A lone phenylalanine, the only aromatic residue at the site, lies on a strand beside a largely polar helical surface of the target, an ArsR-family transcriptional regulator from Actinomycetota. The variants of an 83-residue minibinder compared here address this surface. All structures and binding effects are predicted by computation, and none is measured in a laboratory.

Target sequence: MTMTENGGDAAGQGLSAAACLFRAFGDPSRLTILQHLALGEHRVVDLTAHLGLAQSTVSKHLACLRDCGLVESRSEGRSSLFRLTHPAALLDVLAAAERVLVLTGDAVTLCPTTGAGTTPTSATPHDATEETPR

Starting binder: SKSAKEIFKELAEAFPDELKEAIKKADGNMDDLEINFYSLADKNEGFAQIFRKNGYGSEDDIANMIYKIVQELGIDELIKILN

Folding the sequences together gives this model.
């Protein structure tokens, strides 16, 4: 989508782009691919080996991630290397999602460089709060 | 159900320019070619419908057939069919 002007219909098109972005995150294999790419460039063969997935499955996920603007590739000889287009922004999104997941009681590490212990603010109240109406 | 070659012939008849561009952009990288074909199926409903009308209705079915088209037929056969 390379529009040079935002005519007054940006709200509908903006929600579609946002929905595409969140759909890209809505698959555990795609999240794992993003975690590996946050650590560095990978070839398709590297990702299939790391994830234990079929090449057709990894290629499907990479197409989705590339089309949503989250990854890009470059050719190096006969191989393609994939990388995050905006790694700092992606890590910010993952960190925010970790905070939400702590609050829902589903704590998980999404950011590969920091681990679960680096989301400090959300650890406090999910122990018994579902039983206590407020 | 139709073979990978027969399905690719249908794709080539309907979308010759898109397929030629996907092959050109892949520049000999078969992994990129597979990804480019999947991107076409995701972005172009008519392209995807050729798979669906031939019994490949799920995203996984389409992905598996694209793998067969690209990796099992190979680039030389794809170019031959497009010419």
């Amino acid at each position: 989508m390379t529009m040079t002007e935002n005519g007054g219909d940006a709200a509908g098109q903006g929600l579609s782009a946002a929905a595409c972005l969140f759909r890209a995150f809505g698959d555990p294999s795609r999240l794992t691919i993003l975690q590996h790419l946050a650590l560095g460039e990978h070839r398709v063969v590297d990702l299939t080996a790391h994830l234990g997935l079929a090449q057709s499955t990894v290629s499907k996920h990479l197409a989705c991630l590339r089309d949503c603007g989250l990854v890009e590739s470059r050719s190096e000889g006969r191989s393609s290397l994939f990388r995050l287009t905006h790694p700092a922004a992606l890590l910010d999104v993952l960190a925010a999602a970790e905070r939400v997941l702590v609050l829902t009681g589903d704590a998980v590490t999404l950011c590969p460089t920091t681990g679960a212990g680096t989301t400090p603010t959300s650890a406090t109240p999910h122990d018994a709060t579902e039983e206590t109406p407020r | 159900s139709k073979s990978a070659k027969e399905i690719f012939k249908e794709l080539a008849e309907a979308f010759p320019d898109e397929l030629k561009e996907a092959i050109k952009k892949a520049d000999g990288n078969m992994d990129d070619l597979e990804i480019n074909f999947y991107s076409l199926a995701d972005k172009n409903e008519g392209f995807a419908q050729i798979f669906r009308k031939n019994g490949y209705g799920s995203e996984d079915d389409i992905a598996n057939m694209i793998y067969k088209i690209v990796q099992e037929l190979g680039i030389d056969e794809l170019i031959k069919i497009l010419n």

Each candidate is built on and compared with the current lead, initially the starting binder. Replacements are always in the binder, and abbreviated residues belong to the target unless marked otherwise.

## Candidate 1

Changing aspartate 32 to glutamate and asparagine 64 to aspartate is predicted to improve binding, and both replacements are kept. Position 32 retains its hydrogen bond to Ser80, adding another to Ser73 and a salt bridge with Arg66. Position 64 still bonds to Ser56. Glutamate's longer reach plausibly helps, although neither replacement is tested alone.

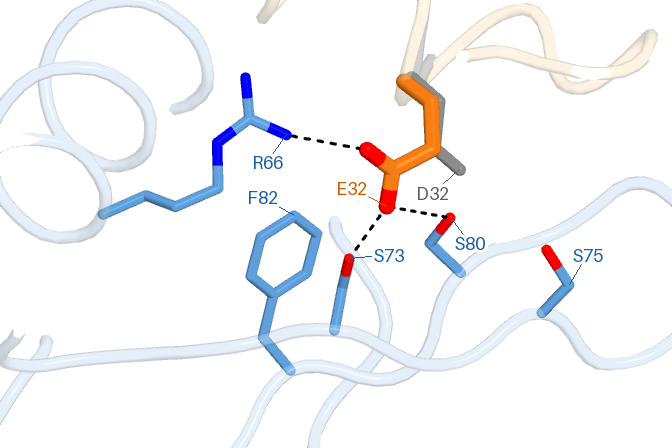
Aspartate 32 (old side chain, gray) to glutamate (new, orange), with target Arg66, Ser73 and Ser80 in blue. Only one of the repeated predictions is pictured each time, with dashes for its possible hydrogen bonds; a bond that most other predictions lack is treated as absent in the text.

## Candidate 2

With glutamate 59 to tryptophan and glutamine 71 to leucine, the design ranks worse. Tryptophan rests against Lys60, which glutamate only grazes, while leucine loses glutamine's faint contact with Gln55. The added packing may not repay removing a negative charge near the lysine.

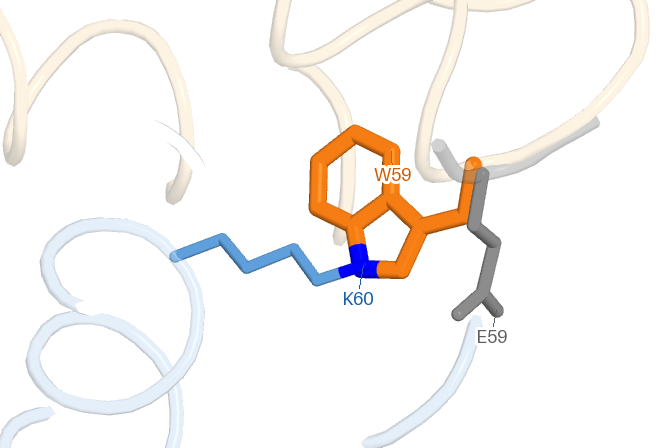
Glutamate 59 to tryptophan, beside target Lys60.

## Candidate 3

Isoleucine 35 to histidine is predicted to impair binding severely. From binder helix 3, isoleucine packs against Ser59, Leu62, Ala63 and Phe82, whereas the histidine variant cannot be placed reliably. A polar ring probably suits this mostly nonpolar patch poorly.

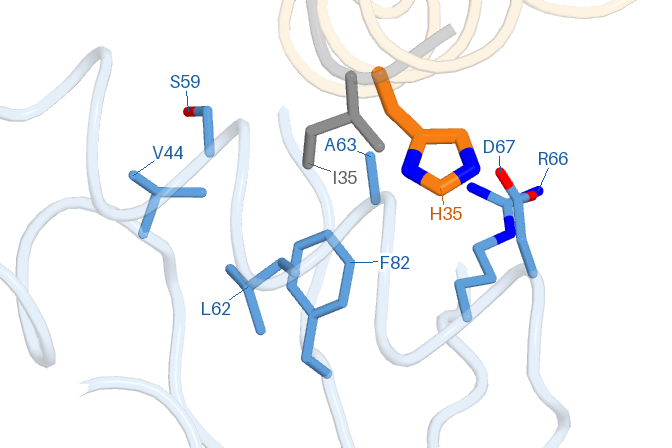
Isoleucine 35 to histidine, near target Leu62, Ala63 and Phe82.

## Candidate 4

Alanine 63 to leucine ranks far worse. This alanine, on binder helix 5, just brushes Ser56 and Lys60, and leucine yields no dependable complex. There may be too little room for a larger side chain.

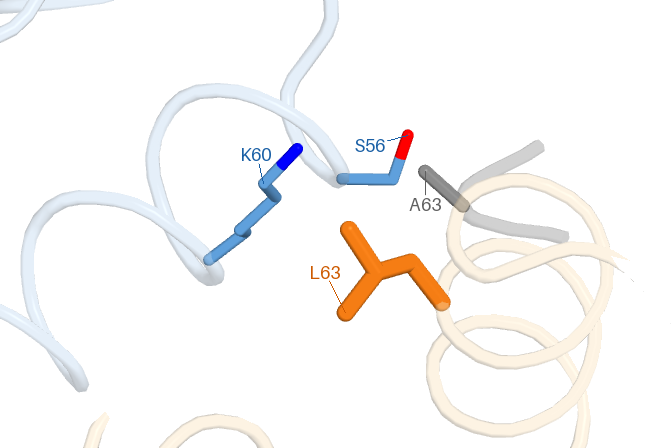
Alanine 63 to leucine, with target Ser56 and Lys60.

## Candidate 5

Pairing isoleucine 35 to serine with aspartate 42 to glutamine is predicted to impair binding greatly. The binder's placement becomes uncertain, so its new contacts are unknown. Serine is probably too small and polar to replace isoleucine against Leu62 and Phe82, though the change near Asp67 may also contribute.

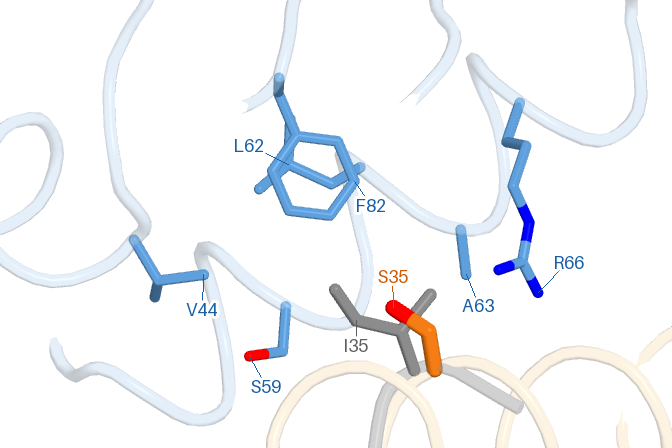
Isoleucine 35 to serine, near target Ser59, Leu62 and Phe82.

## Candidate 6

The candidate carrying isoleucine 35 to tyrosine and aspartate 64 to asparagine ranks far worse, with no trustworthy bound arrangement. Asparagine 64 already bonds to Ser56 in the starting binder, so suspicion falls on the bulky tyrosine at the nonpolar patch.

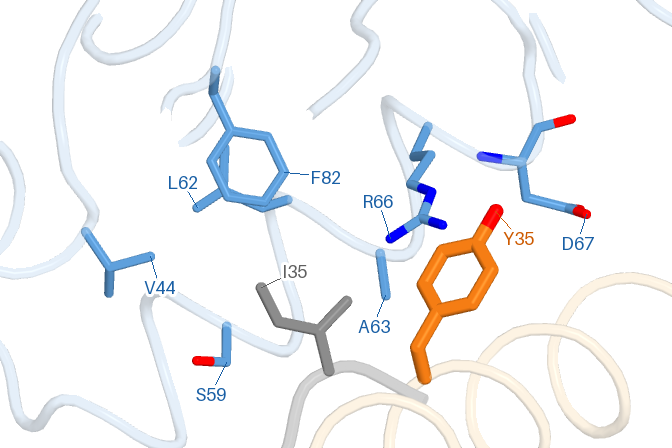
Isoleucine 35 to tyrosine, with target Leu62, Arg66 and Phe82.

## Candidate 7

Aspartate 42 to asparagine is predicted to improve binding greatly, and it enters the current lead. The aspartate, on helix 3, sits close to the similarly charged Asp67. Asparagine has nearly the same shape and only skims Ala63, Cys64 and Asp67, so relief of repulsion is the likely benefit. Nearby, binder Glu34 gains a hydrogen bond to Ser59.

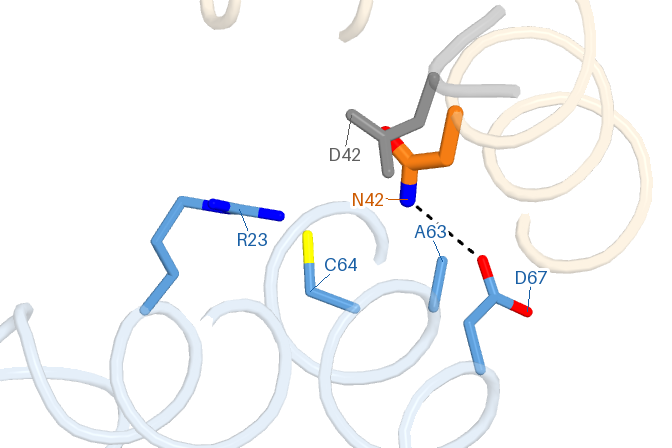
Aspartate 42 to asparagine, beside target Ala63, Cys64 and Asp67.

## Candidate 8

Together, glutamate 34 to glutamine and aspartate 64 to proline rank far worse. Glutamine preserves the hydrogen bonds to Gln55 and Ser59, but proline loses the one to Ser56 and may distort helix 5. Proline is the likelier cause, although the lost charge at position 34 could matter too.

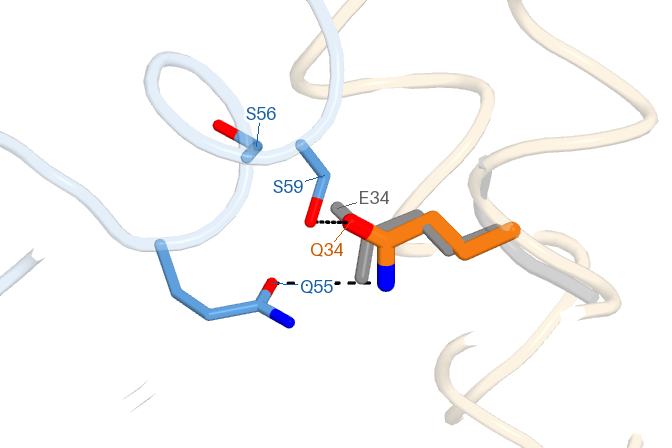
Glutamate 34 to glutamine, with target Gln55, Ser56 and Ser59.

## Candidate 9

Changing serine 39 to isoleucine and tyrosine 67 to glutamine is predicted to impair binding sharply. Position 39 trades a hydrogen bond to Asp67 for packing against Ala63. Position 67 still meets Ser56 but no longer covers Gln55, and binder Glu34 also loses its bond to Gln55. Either replacement could be responsible.

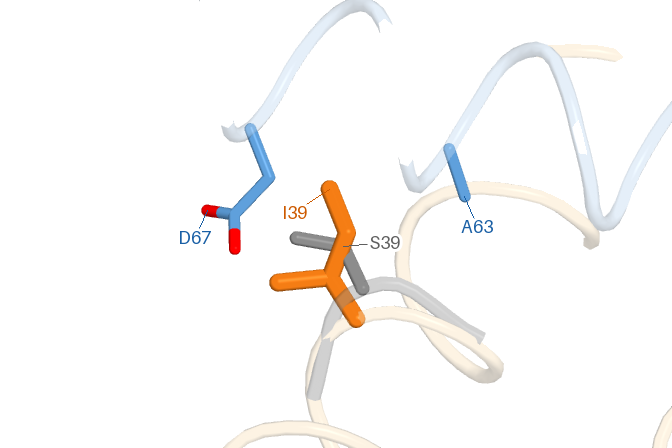
Serine 39 to isoleucine, near target Ala63 and Asp67.

## Candidate 10

Glutamate 59 to histidine leaves the ranking essentially unchanged and is not kept. Both side chains make only glancing contact with Lys60, consistent with a peripheral position on helix 5.

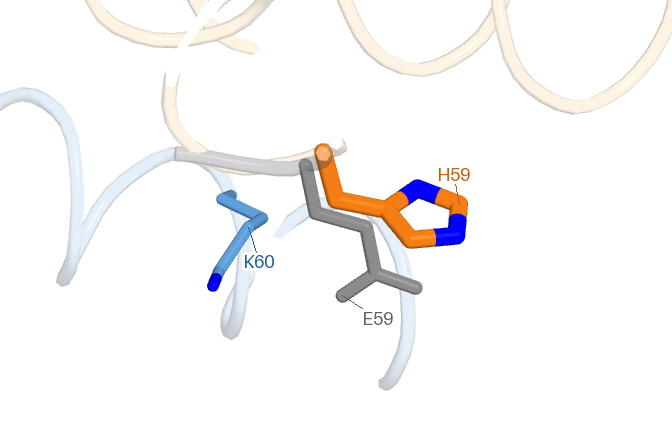
Glutamate 59 to histidine, beside target Lys60.

## Candidate 11

Combining isoleucine 35 to tryptophan with asparagine 42 to tyrosine ranks far worse. No reliable complex emerges to show the new contacts. Tryptophan may be too large for isoleucine's place against Leu62 and Phe82, but its effect cannot be separated from that of tyrosine near Asp67.

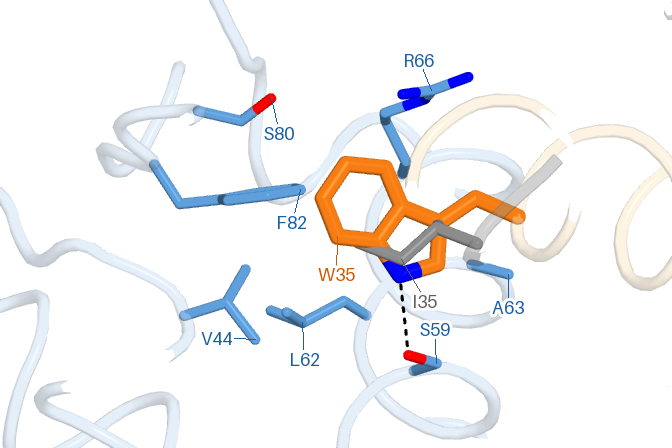
Isoleucine 35 to tryptophan, with target Val44, Leu62 and Phe82.

## Candidate 12

Glutamate 34 to leucine, made alongside alanine 63 to serine, is predicted to impair binding. Leucine still lies against Ser59 but cannot form glutamate's hydrogen bonds to it or to Gln55. Serine touches Ser56 more lightly than alanine does. Both losses may count.

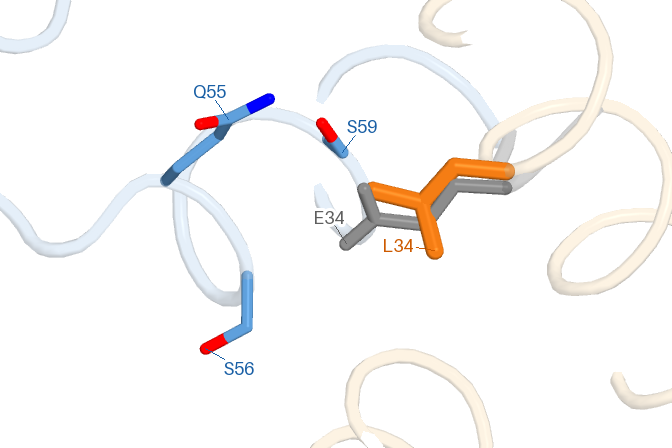
Glutamate 34 to leucine, near target Gln55 and Ser59.

## Candidate 13

On its own, isoleucine 35 to threonine ranks far worse. Threonine meets Ala63 and Arg66 but gives up the packing against Ser59, Leu62 and Phe82, and a new salt bridge from binder Glu59 to Lys60 does not compensate. Threonine branches as isoleucine does, which suggests that size and nonpolar surface are what it lacks.

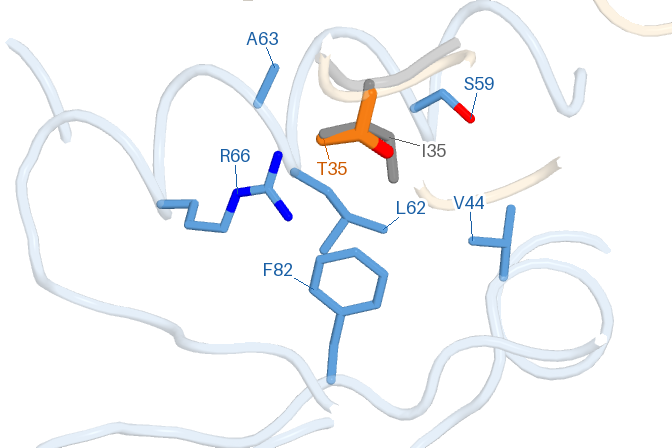
Isoleucine 35 to threonine, with target Leu62, Ala63, Arg66 and Phe82.

## Candidate 14

With asparagine 29 to arginine and tyrosine 38 to isoleucine, the design ranks better and becomes the current lead. In a binder loop, asparagine's bonds to the backbone of Arg78 and Ser79 give way to arginine lying along Ser75, Arg78, Ser79 and Ser80, with a hydrogen bond to Ser80. Isoleucine keeps tyrosine's contacts with Lys60 and Ala63 and adds Ser59. Binder Asp31 also gains bonds to Ser80 while losing one to Gln55. Broader packing may explain the gain, which cannot be assigned to either replacement alone.

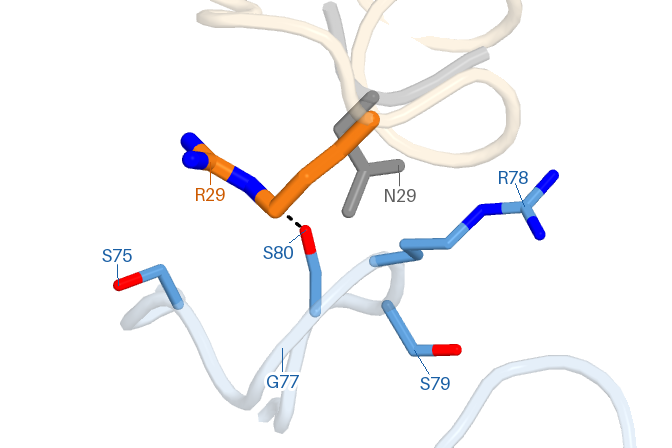
Asparagine 29 to arginine, beside target Ser75, Arg78, Ser79 and Ser80.

## Candidate 15

Arginine 29 to serine and isoleucine 35 to phenylalanine are jointly predicted to impair binding greatly. Serine bonds to the backbone of Arg78 but forfeits arginine's packing. Phenylalanine keeps Ser59, Leu62 and Phe82 as neighbours, leaves Ala63, and reaches Val44 and Ser80. The cost may lie in the loop, in the ring's fit, or in both.

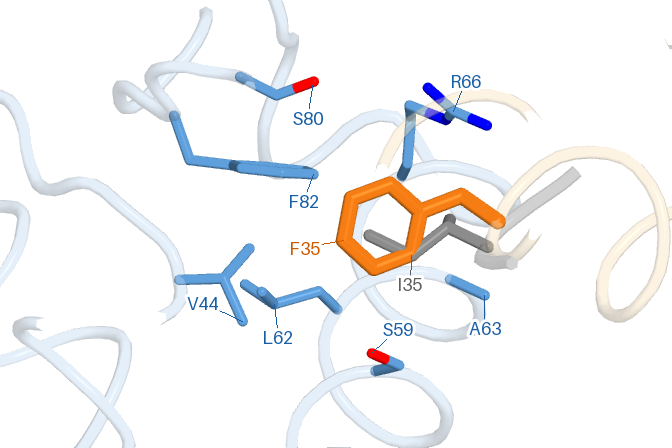
Isoleucine 35 to phenylalanine, with target Val44, Ser80 and Phe82.

## Candidate 16

The single replacement isoleucine 35 to methionine ranks worse. Methionine retains all of isoleucine's partners and adds Arg66, so its own contacts do not explain the result. Binder Arg29 stops packing against Ser80, and binder Asp31 against Val44, perhaps reflecting a small shift in fit.

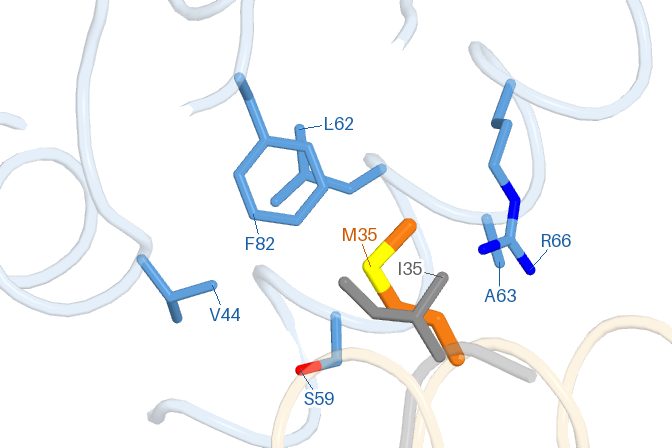
Isoleucine 35 to methionine, near target Leu62, Arg66 and Phe82.

## Candidate 17

Changing aspartate 31 to glycine and aspartate 60 to asparagine is predicted to impair binding. Glycine loses the packing against Val44, Ser79 and Ser80 and the hydrogen bonds to Ser80, and it may loosen helix 3. At position 60, the salt bridge with Lys60 becomes a hydrogen bond. Either loss could account for the result.

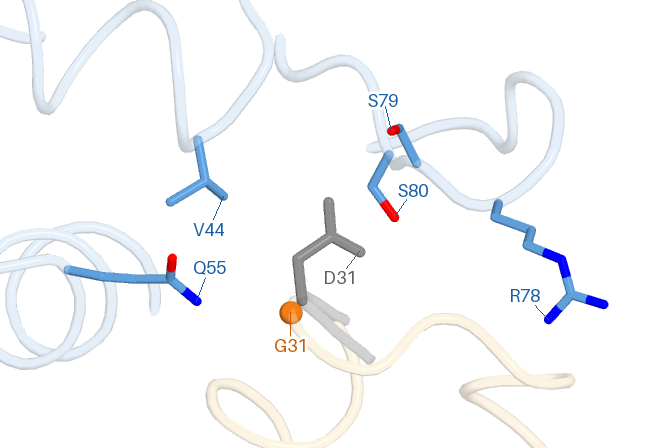
Aspartate 31 to glycine, with target Val44, Gln55, Ser79 and Ser80.

## The final design

Candidate 14 is the best overall and ranks far better than the starting binder. It carries arginine 29, glutamate 32, isoleucine 38, asparagine 42 and aspartate 64, and its interface is predicted with confidence.

Final binder: SKSAKEIFKELAEAFPDELKEAIKKADGRMDELEINFISLANKNEGFAQIFRKNGYGSEDDIADMIYKIVQELGIDELIKILN

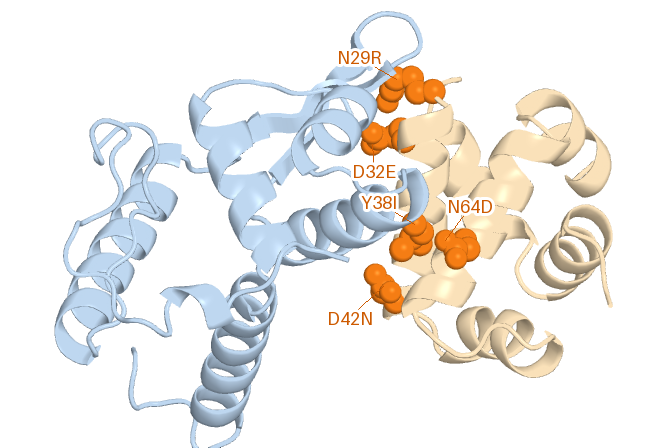
The final complex, with the target pale blue, the binder pale orange and side chains that differ from the start as orange spheres.

The predictions favor a binder whose helix 3 sets isoleucine 35 against the target's Ser59, Leu62, Ala63 and Phe82. Methionine there ranks worse, and every candidate with a polar or aromatic substitute ranks far worse, though several carry a second replacement. Isoleucine 38 and arginine 29, favored as a pair, extend the packing along the target's helix and loop.

Around this centre, the favored side chains complement the target's charges and polar groups. Binder Glu32 and Asp60 pair with target Arg66 and Lys60, while binder Ser39, Lys43 and neutral Asn42 face target Asp67. Binder Asp31, Glu34 and Asp64 hydrogen-bond to target serines, and on helix 5 the binder's small Ala63 and aromatic Tyr67 rest against target Ser56. In the binder, the predictions argue against a negative charge at position 42 and bulk at position 63 and, less directly, against proline at position 64 or nonpolar side chains in place of the hydrogen-bonding ones at positions 34 and 39.